Designing a minibinder for a Leviviricetes coat protein

How can a helical binder grip a surface of strands and loops that mixes small nonpolar side chains, polar groups and exposed backbone? It has to cover the greasy patches while finding partners for the polar atoms it takes away from water. Our target is a Leviviricetes coat protein, and the binder has 66 residues. Every structure and outcome here is computed, with no binding measured.

Target sequence: MFTDPITLVGDSASTRGYALVSISDGNTVRANPLAPVNAPETMQVKHQLSSRGGVPLDRHLARLDLTKINSLSVPVVASVYLTLEVPRDAAITLAMIKDMRTQLMNFINTAGNIEKLLNNEP

Starting binder, the first parent sequence: SMSPAEKRAKLASVRDALAEYRRAAARFRRSGSPQDQKRLRFTERVIPHHERMIRQLERELAEDAS

Co-folded model of the target and the binder:
């Protein structure tokens, strides 16, 4: 199990602690206690068995949700997450998954690329 | 592995967050609200973790300087 709490450091000199709120089969939710109840800030880790084209696979989720209350008093939520879908097959190794993770994070972390994504560039 | 400059930036961020959590804990302790007493318990788990991260970063920066 990941730790209680989890501490994450962001780019904007913000660090947030996510304290464990709930545990269920293959699903944990952590929350930042600085966030008010009506505008939660959460981290979810979830695991489930699934299938694709008859092949069993494990699905893993790590997700951050940020809620803000807008000028009309309506909650709005931003989400950032990574999903892994790993076939239960020897052809897909841990090293391959780690390499794919590194490639994608290098792309996302390249200067300017998050701005291009938010500007709808394919 | 982080550079010393990256470690100093992270240390500053964790220190700022710790101060924010300490202020929040004080506020929640004064509150009579059950919701804030629940938030206090979570905050009390977050604070020691920030303190440990600060000590670890301080140790690493001292080692980097030697």
């Amino acid at each position: 199990m990941f730790t209680d709490p989890i501490t994450l450091v962001g780019d904007s000199a913000s660090t947030r602690g996510y304290a464990l709120v709930s545990i269920s089969d293959g699903n944990t939710v952590r929350a930042n206690p600085l966030a008010p109840v009506n505008a939660p800030e959460t981290m979810q880790v979830k695991h489930q068995l699934s299938s694709r084209g008859g092949v069993p696979l494990d699905r893993h989720l790590a997700r951050l949700d940020l809620t803000k209350i807008n000028s009309l008093s309506v909650p709005v939520v931003a989400s950032v997450y990574l999903t892994l879908e790993v076939p239960r097959d020897a052809a897909i190794t841990l090293a391959m998954i780690k390499d794919m993770r590194t490639q994608l994070m290098n792309f996302i972390n390249t200067a300017g690329n998050i701005e291009k994504l938010l500007n709808n560039e394919p | 592995s982080m550079s010393p400059a990256e470690k100093r930036a992270k240390l500053a961020s964790v220190r700022d967050a710790l101060a924010e959590y300490r202020r929040a804990a004080a506020r929640f302790r004064r509150s009579g609200s059950p919701q804030d007493q629940k938030r206090l318990r979570f905050t009390e788990r977050v604070i020691p973790h920030h303190e440990r991260m600060i000590r670890q970063l301080e140790r690493e920066l001292a080692e980097d300087a030697s």

Changes always refer to binder residues.

1. Problem: What does R45->V do on helix 2? Solution: The predicted effect is negative. R45 packs against target D4, forms a salt bridge with it and hydrogen-bonds to the backbone of target L20. Valine can supply neither polar interaction, and the variant cannot be docked with confidence.

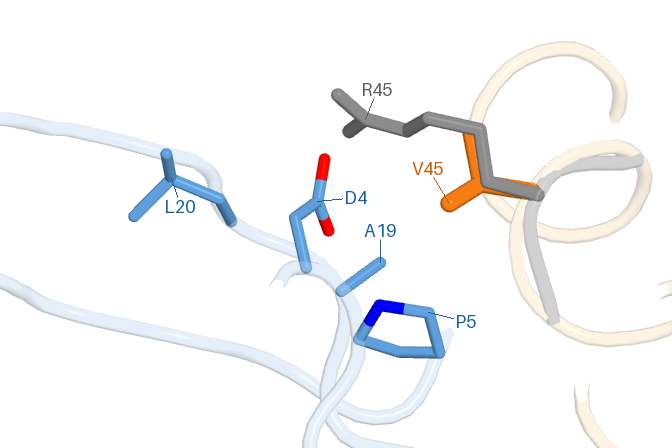
R45->V near target D4, P5, A19 and L20, with the old side chain gray, the new one orange and target residues blue. The close-ups each come from a single predicted structure, whose polar contacts are dashed; only those that persist from model to model count as bonds in the text.

2. Problem: How does S13->H fare on helix 1? Solution: Its predicted effect is negative. Serine hydrogen-bonds to target T15, including its backbone, and rests against target A13. Histidine keeps only the A13 contact, suggesting that a small hydroxyl fits this polar spot better than a ring.

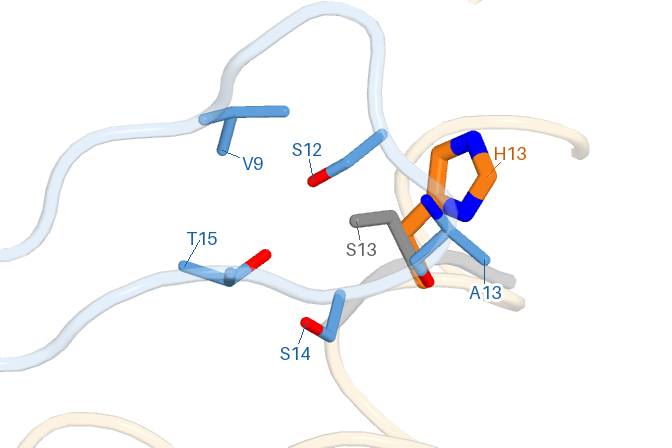
S13->H near target A13, S14 and T15.

3. Problem: What follows from Q35->P with H49->Y, both on helix 2? Solution: The predicted effect is strongly negative. Q35 only grazes target V37, while H49 lies against target P5 and T7 and hydrogen-bonds to T7. No reliable binding arrangement emerges. Proline may disturb the helix, or tyrosine may crowd the strand; we cannot tell which.

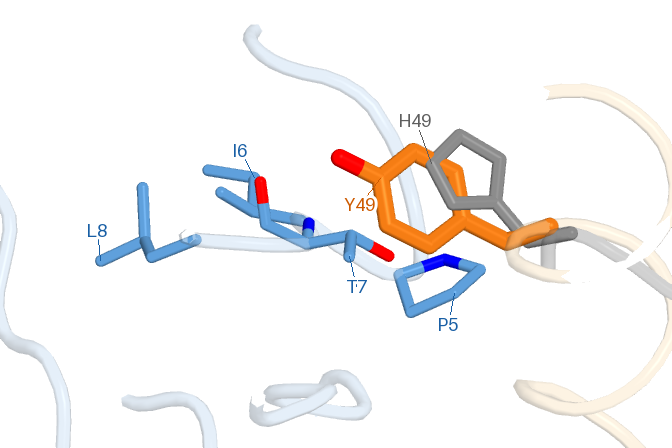
H49->Y near target P5, I6 and T7, with the variant laid onto the parent's pose.

4. Problem: And V46->A, on helix 2? Solution: Here the predicted effect is strongly negative. Valine nestles against target P5, G17 and P33. Alanine probably leaves that nonpolar space underfilled, and the modelled complex becomes uncertain.

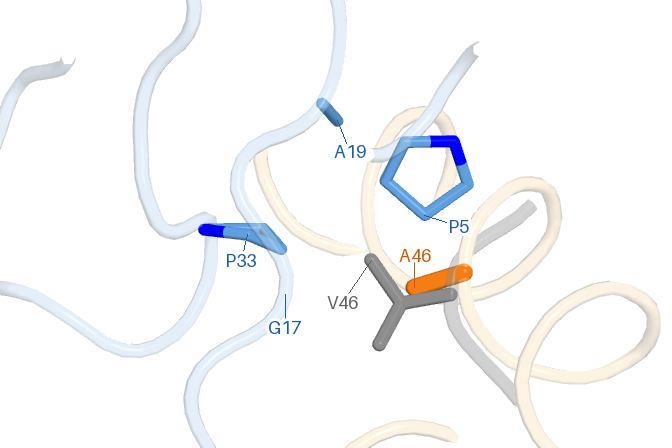
V46->A near target P5, G17 and P33.

5. Problem: What happens with K10->R and E20->R on helix 1? Solution: Together they have a positive predicted effect, and the variant becomes the parent sequence. R10 lies against target V9, as lysine did. E20 had a salt bridge to target R16 and packed against target L34, whereas R20 only brushes target A13, T15 and L34. These contacts do not explain the gain, and neither change can claim it alone.

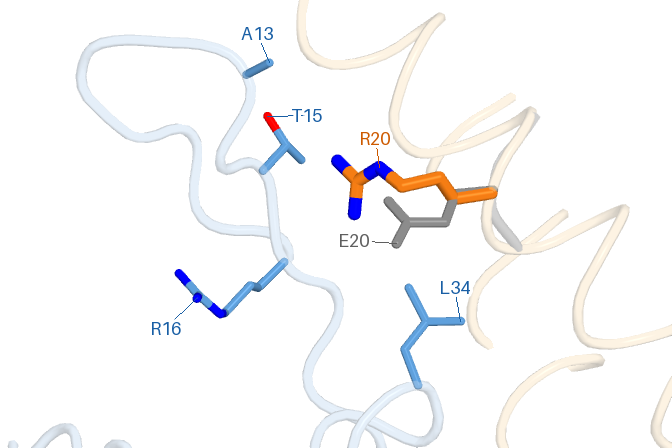
E20->R near target A13, T15, R16 and L34.

6. Problem: What does D16->E bring to helix 1? Solution: The predicted effect is neutral, so the parent sequence stays. Either acid merely skims target A13, which may be why the extra length matters little. Binder R20 picks up a hydrogen bond to the backbone of target T15, without evident benefit.

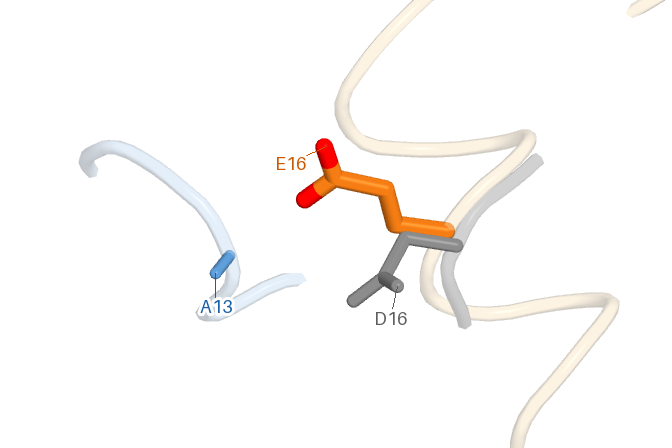
D16->E near target A13.

7. Problem: How about F28->Y on helix 1 with R39->I on helix 2? Solution: A strongly negative effect is predicted. F28 hardly reaches target P33, but R39 hydrogen-bonds to the backbone of target P33, L34 and A35. The variant has no dependable placement. Isoleucine's inability to make those bonds is a plausible cause, though tyrosine may contribute.

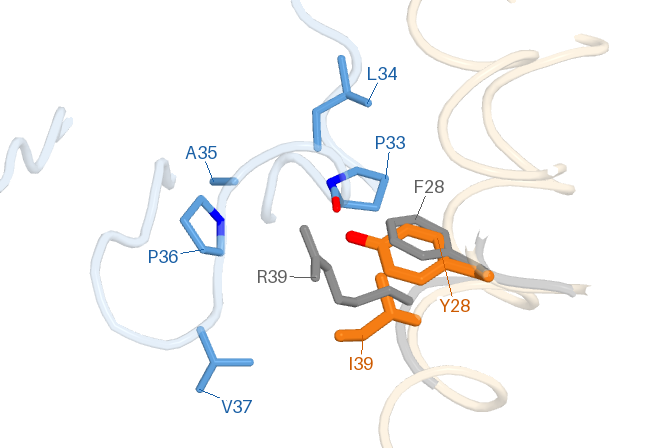
R39->I and F28->Y near target P33, L34 and A35, with the variant laid onto the parent's pose.

8. Problem: What comes of H49->Q on helix 2? Solution: The predicted effect is positive, giving a new parent sequence. Histidine packed against target P5 and T7 and hydrogen-bonded to T7. Glutamine keeps that bond, packs against target P5 and I6, and adds hydrogen bonds to the backbone of P5 and T7. Its flexible amide, both donor and acceptor, seems well suited to this exposed backbone.

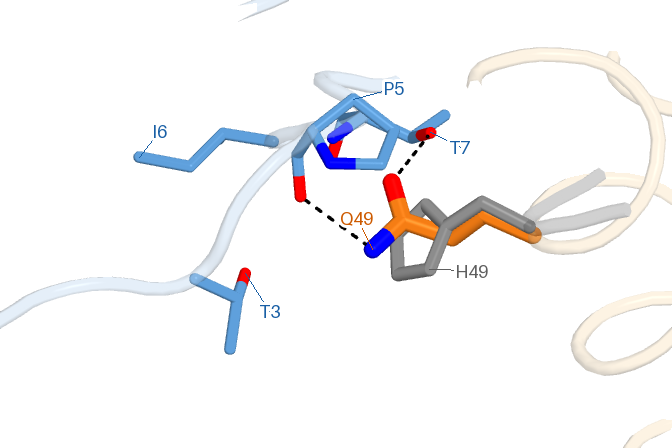
H49->Q near target P5, I6 and T7.

9. Problem: What if helix 1 takes R20->K and Y21->R? Solution: The predicted effect is strongly negative. R20 made only light contacts, but Y21 hydrogen-bonded to target N32 and the backbone of target G17 while covering target P33 and L34. The binder now sits differently, with both K20 and R21 forming salt bridges to target D4. These apparently cannot replace the original fit.

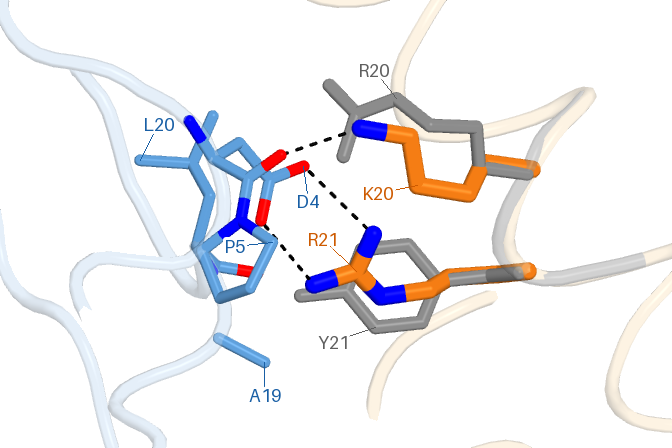
Y21->R and R20->K near target D4, P5, A19 and L20, with the parent binder laid onto the new pose.

10. Problem: Where does F42->I on helix 2 lead? Solution: It leads to a negative predicted effect. Phenylalanine spans target A19, V21 and P33. Isoleucine misses V21, and binder R45 stops packing against target D4. This shorter, branched side chain seems to lack the necessary reach.

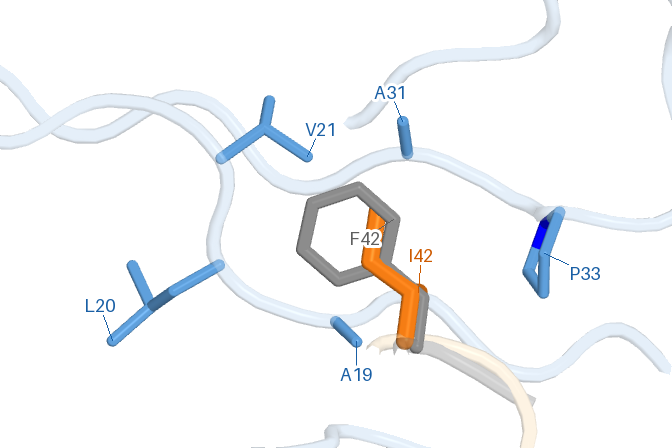
F42->I near target A19, V21 and P33.

11. Problem: What do A17->H on helix 1 and R45->N on helix 2 do together? Solution: Their predicted effect is strongly negative, and the binder's position is unresolved. Binder A17 sat against target T15, where histidine may be too bulky. Asparagine is short and uncharged, so it cannot reproduce R45's salt bridge to target D4. That echoes variant 1, although either change could be responsible.

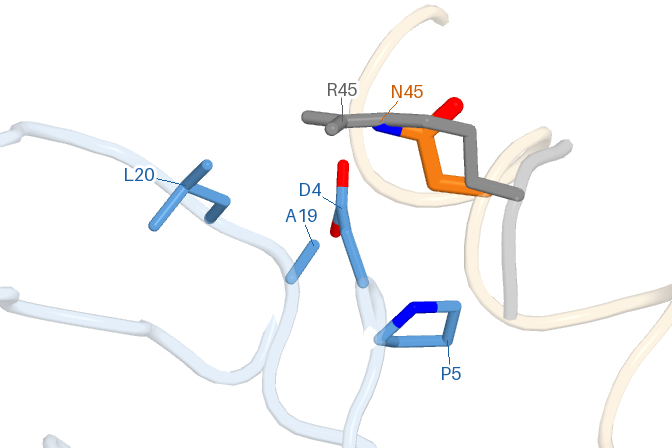
R45->N near target D4, P5, A19 and L20.

12. Problem: What does R20->V do on helix 1? Solution: The effect is predicted to be strongly negative. R20 only brushes target A13, T15 and L34, yet with valine no trustworthy complex appears. Such light contacts do not account for so large a loss; valine's poorer fit to helices is one possibility.

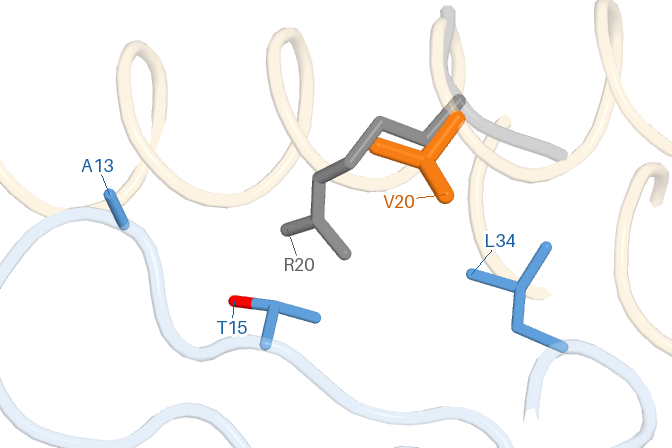
R20->V near target A13, T15 and L34, with the variant laid onto the parent's pose.

13. Problem: How does F28->K on helix 1 combine with Q49->H on helix 2? Solution: Their predicted effect is strongly negative. Where F28 grazed target P33, lysine hydrogen-bonds to its backbone. Histidine keeps the bond to target T7 but loses glutamine's backbone bonds to target P5 and T7, reversing variant 8. Binder R39 also shifts against target V37 and releases the backbone of target L34, so position 49 may be only part of the explanation.

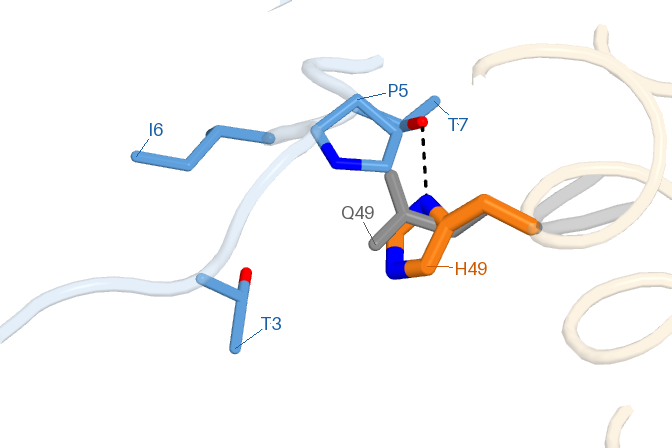
Q49->H near target P5, I6 and T7.

14. Problem: What about R10->K on helix 1 with Q49->S on helix 2? Solution: A negative effect is predicted. Lysine retains arginine's contact with target V9. Serine still touches target P5 and hydrogen-bonds to target T7, but appears too short for glutamine's backbone bonds. That is the likelier cause, though it is not isolated.

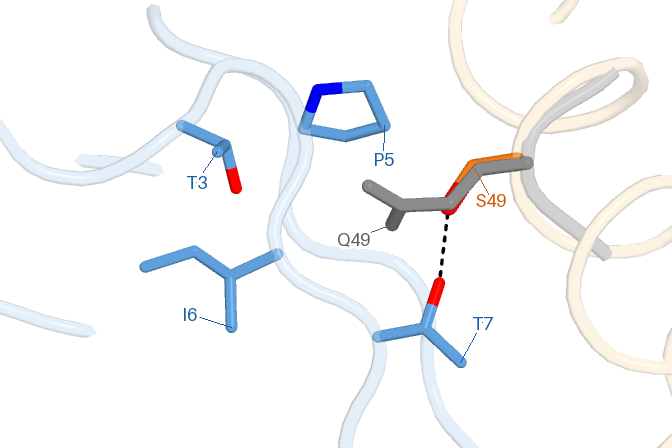
Q49->S near target P5, I6 and T7.

15. Problem: What results from F42->M and H50->L on helix 2? Solution: The predicted effect is positive, and both changes enter the parent sequence. Methionine keeps phenylalanine's contacts with target A19, V21 and P33 and adds target A31. L50 sits more loosely than histidine against target T7 and T15. Elsewhere, binder R20 bonds to the backbone of target T15 and binder A24 meets target L34, while binder R39, V46 and Q49 lose some contact. Methionine's flexible reach may help, but the credit belongs to the pair.

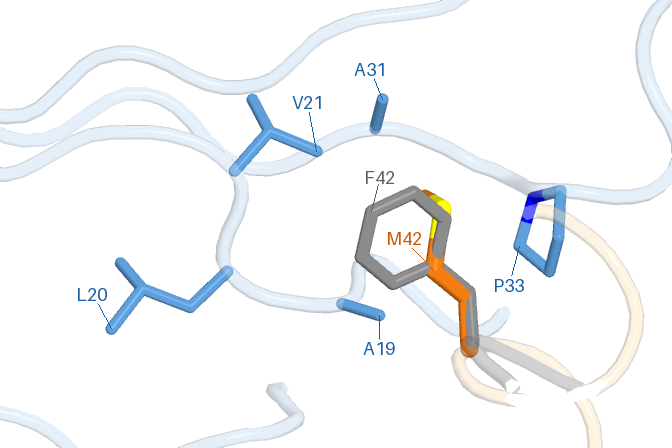
F42->M near target A19, V21, A31 and P33.

16. Problem: How do Y21->D on helix 1 and Q49->G on helix 2 fare? Solution: The predicted effect is strongly negative. Aspartate retains only tyrosine's contact with target L34, giving up target G17, N32 and P33. Glycine loses glutamine's hydrogen bonds and scarcely meets target P5 and T7. Binder R45 and V46 also slip from target D4 and P5, respectively. Both changes probably cost something.

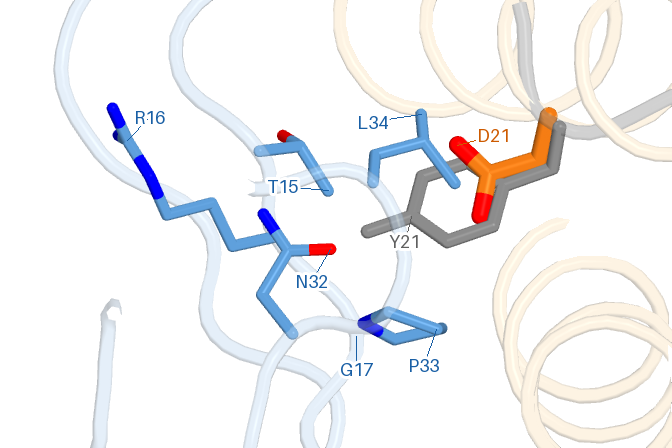
Y21->D near target G17, N32, P33 and L34.

17. Problem: What do D16->L on helix 1 and V46->T on helix 2 bring? Solution: They bring a negative predicted effect. Leucine settles against target A13, where aspartate had no lasting contact. Threonine keeps valine's contact with target P5 but loses target G17. A hydroxyl may suit this nonpolar spot poorly, though leucine's share is unknown.

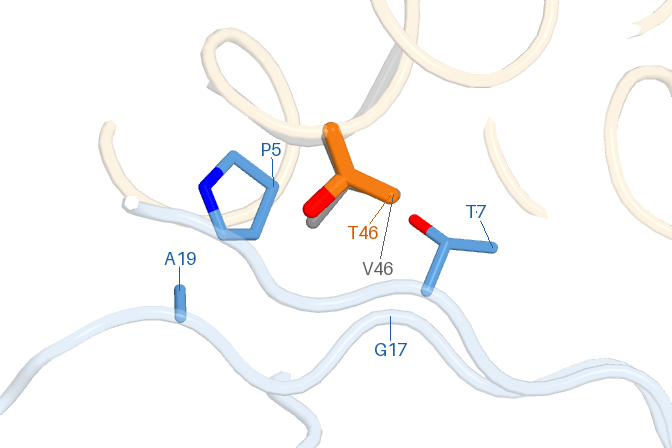
V46->T near target P5, G17 and A19.

The best design is variant 15, which carries K10->R, E20->R, F42->M, H49->Q and H50->L. It has a confidently modelled interface and is predicted to bind far better than the start.

Final sequence: SMSPAEKRARLASVRDALARYRRAAARFRRSGSPQDQKRLRMTERVIPQLERMIRQLERELAEDAS

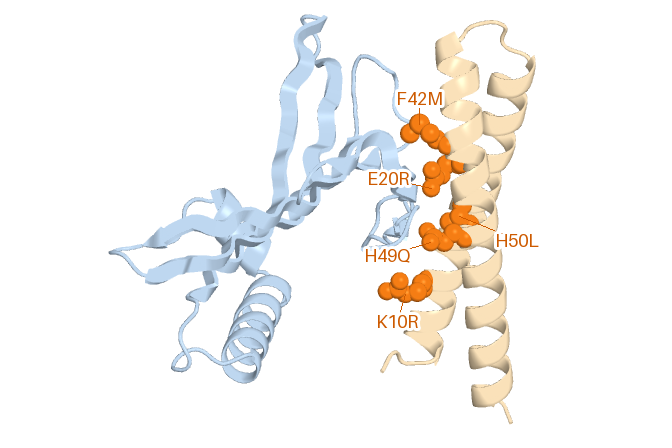
The final complex, with the target pale blue, the binder pale orange and side chains that differ from the start as orange spheres.

So what does this target want? The predictions favor nonpolar packing flanked by hydrogen bonds, often to its backbone. For packing, they favor a long hydrophobic side chain at binder position 42, reaching target V21, and valine at 46 against target P5 and G17. For polar contacts, they favor a small hydroxyl at 13 for target T15, arginine at 45 for target D4, and glutamine at 49 for the backbone of target P5 and T7. Arginine at 20 is also favored, for less clear reasons. Binder Y21 and R39 appear to hold the loop around target P33, although each was replaced only alongside another change.

The predictions argue against shrinking positions 42 and 46 to isoleucine and alanine, putting a bulky ring at 13 or valine at 20, and removing the polar reach of 45 or 49. They also caution that a new contact, even a salt bridge, need not make a better design.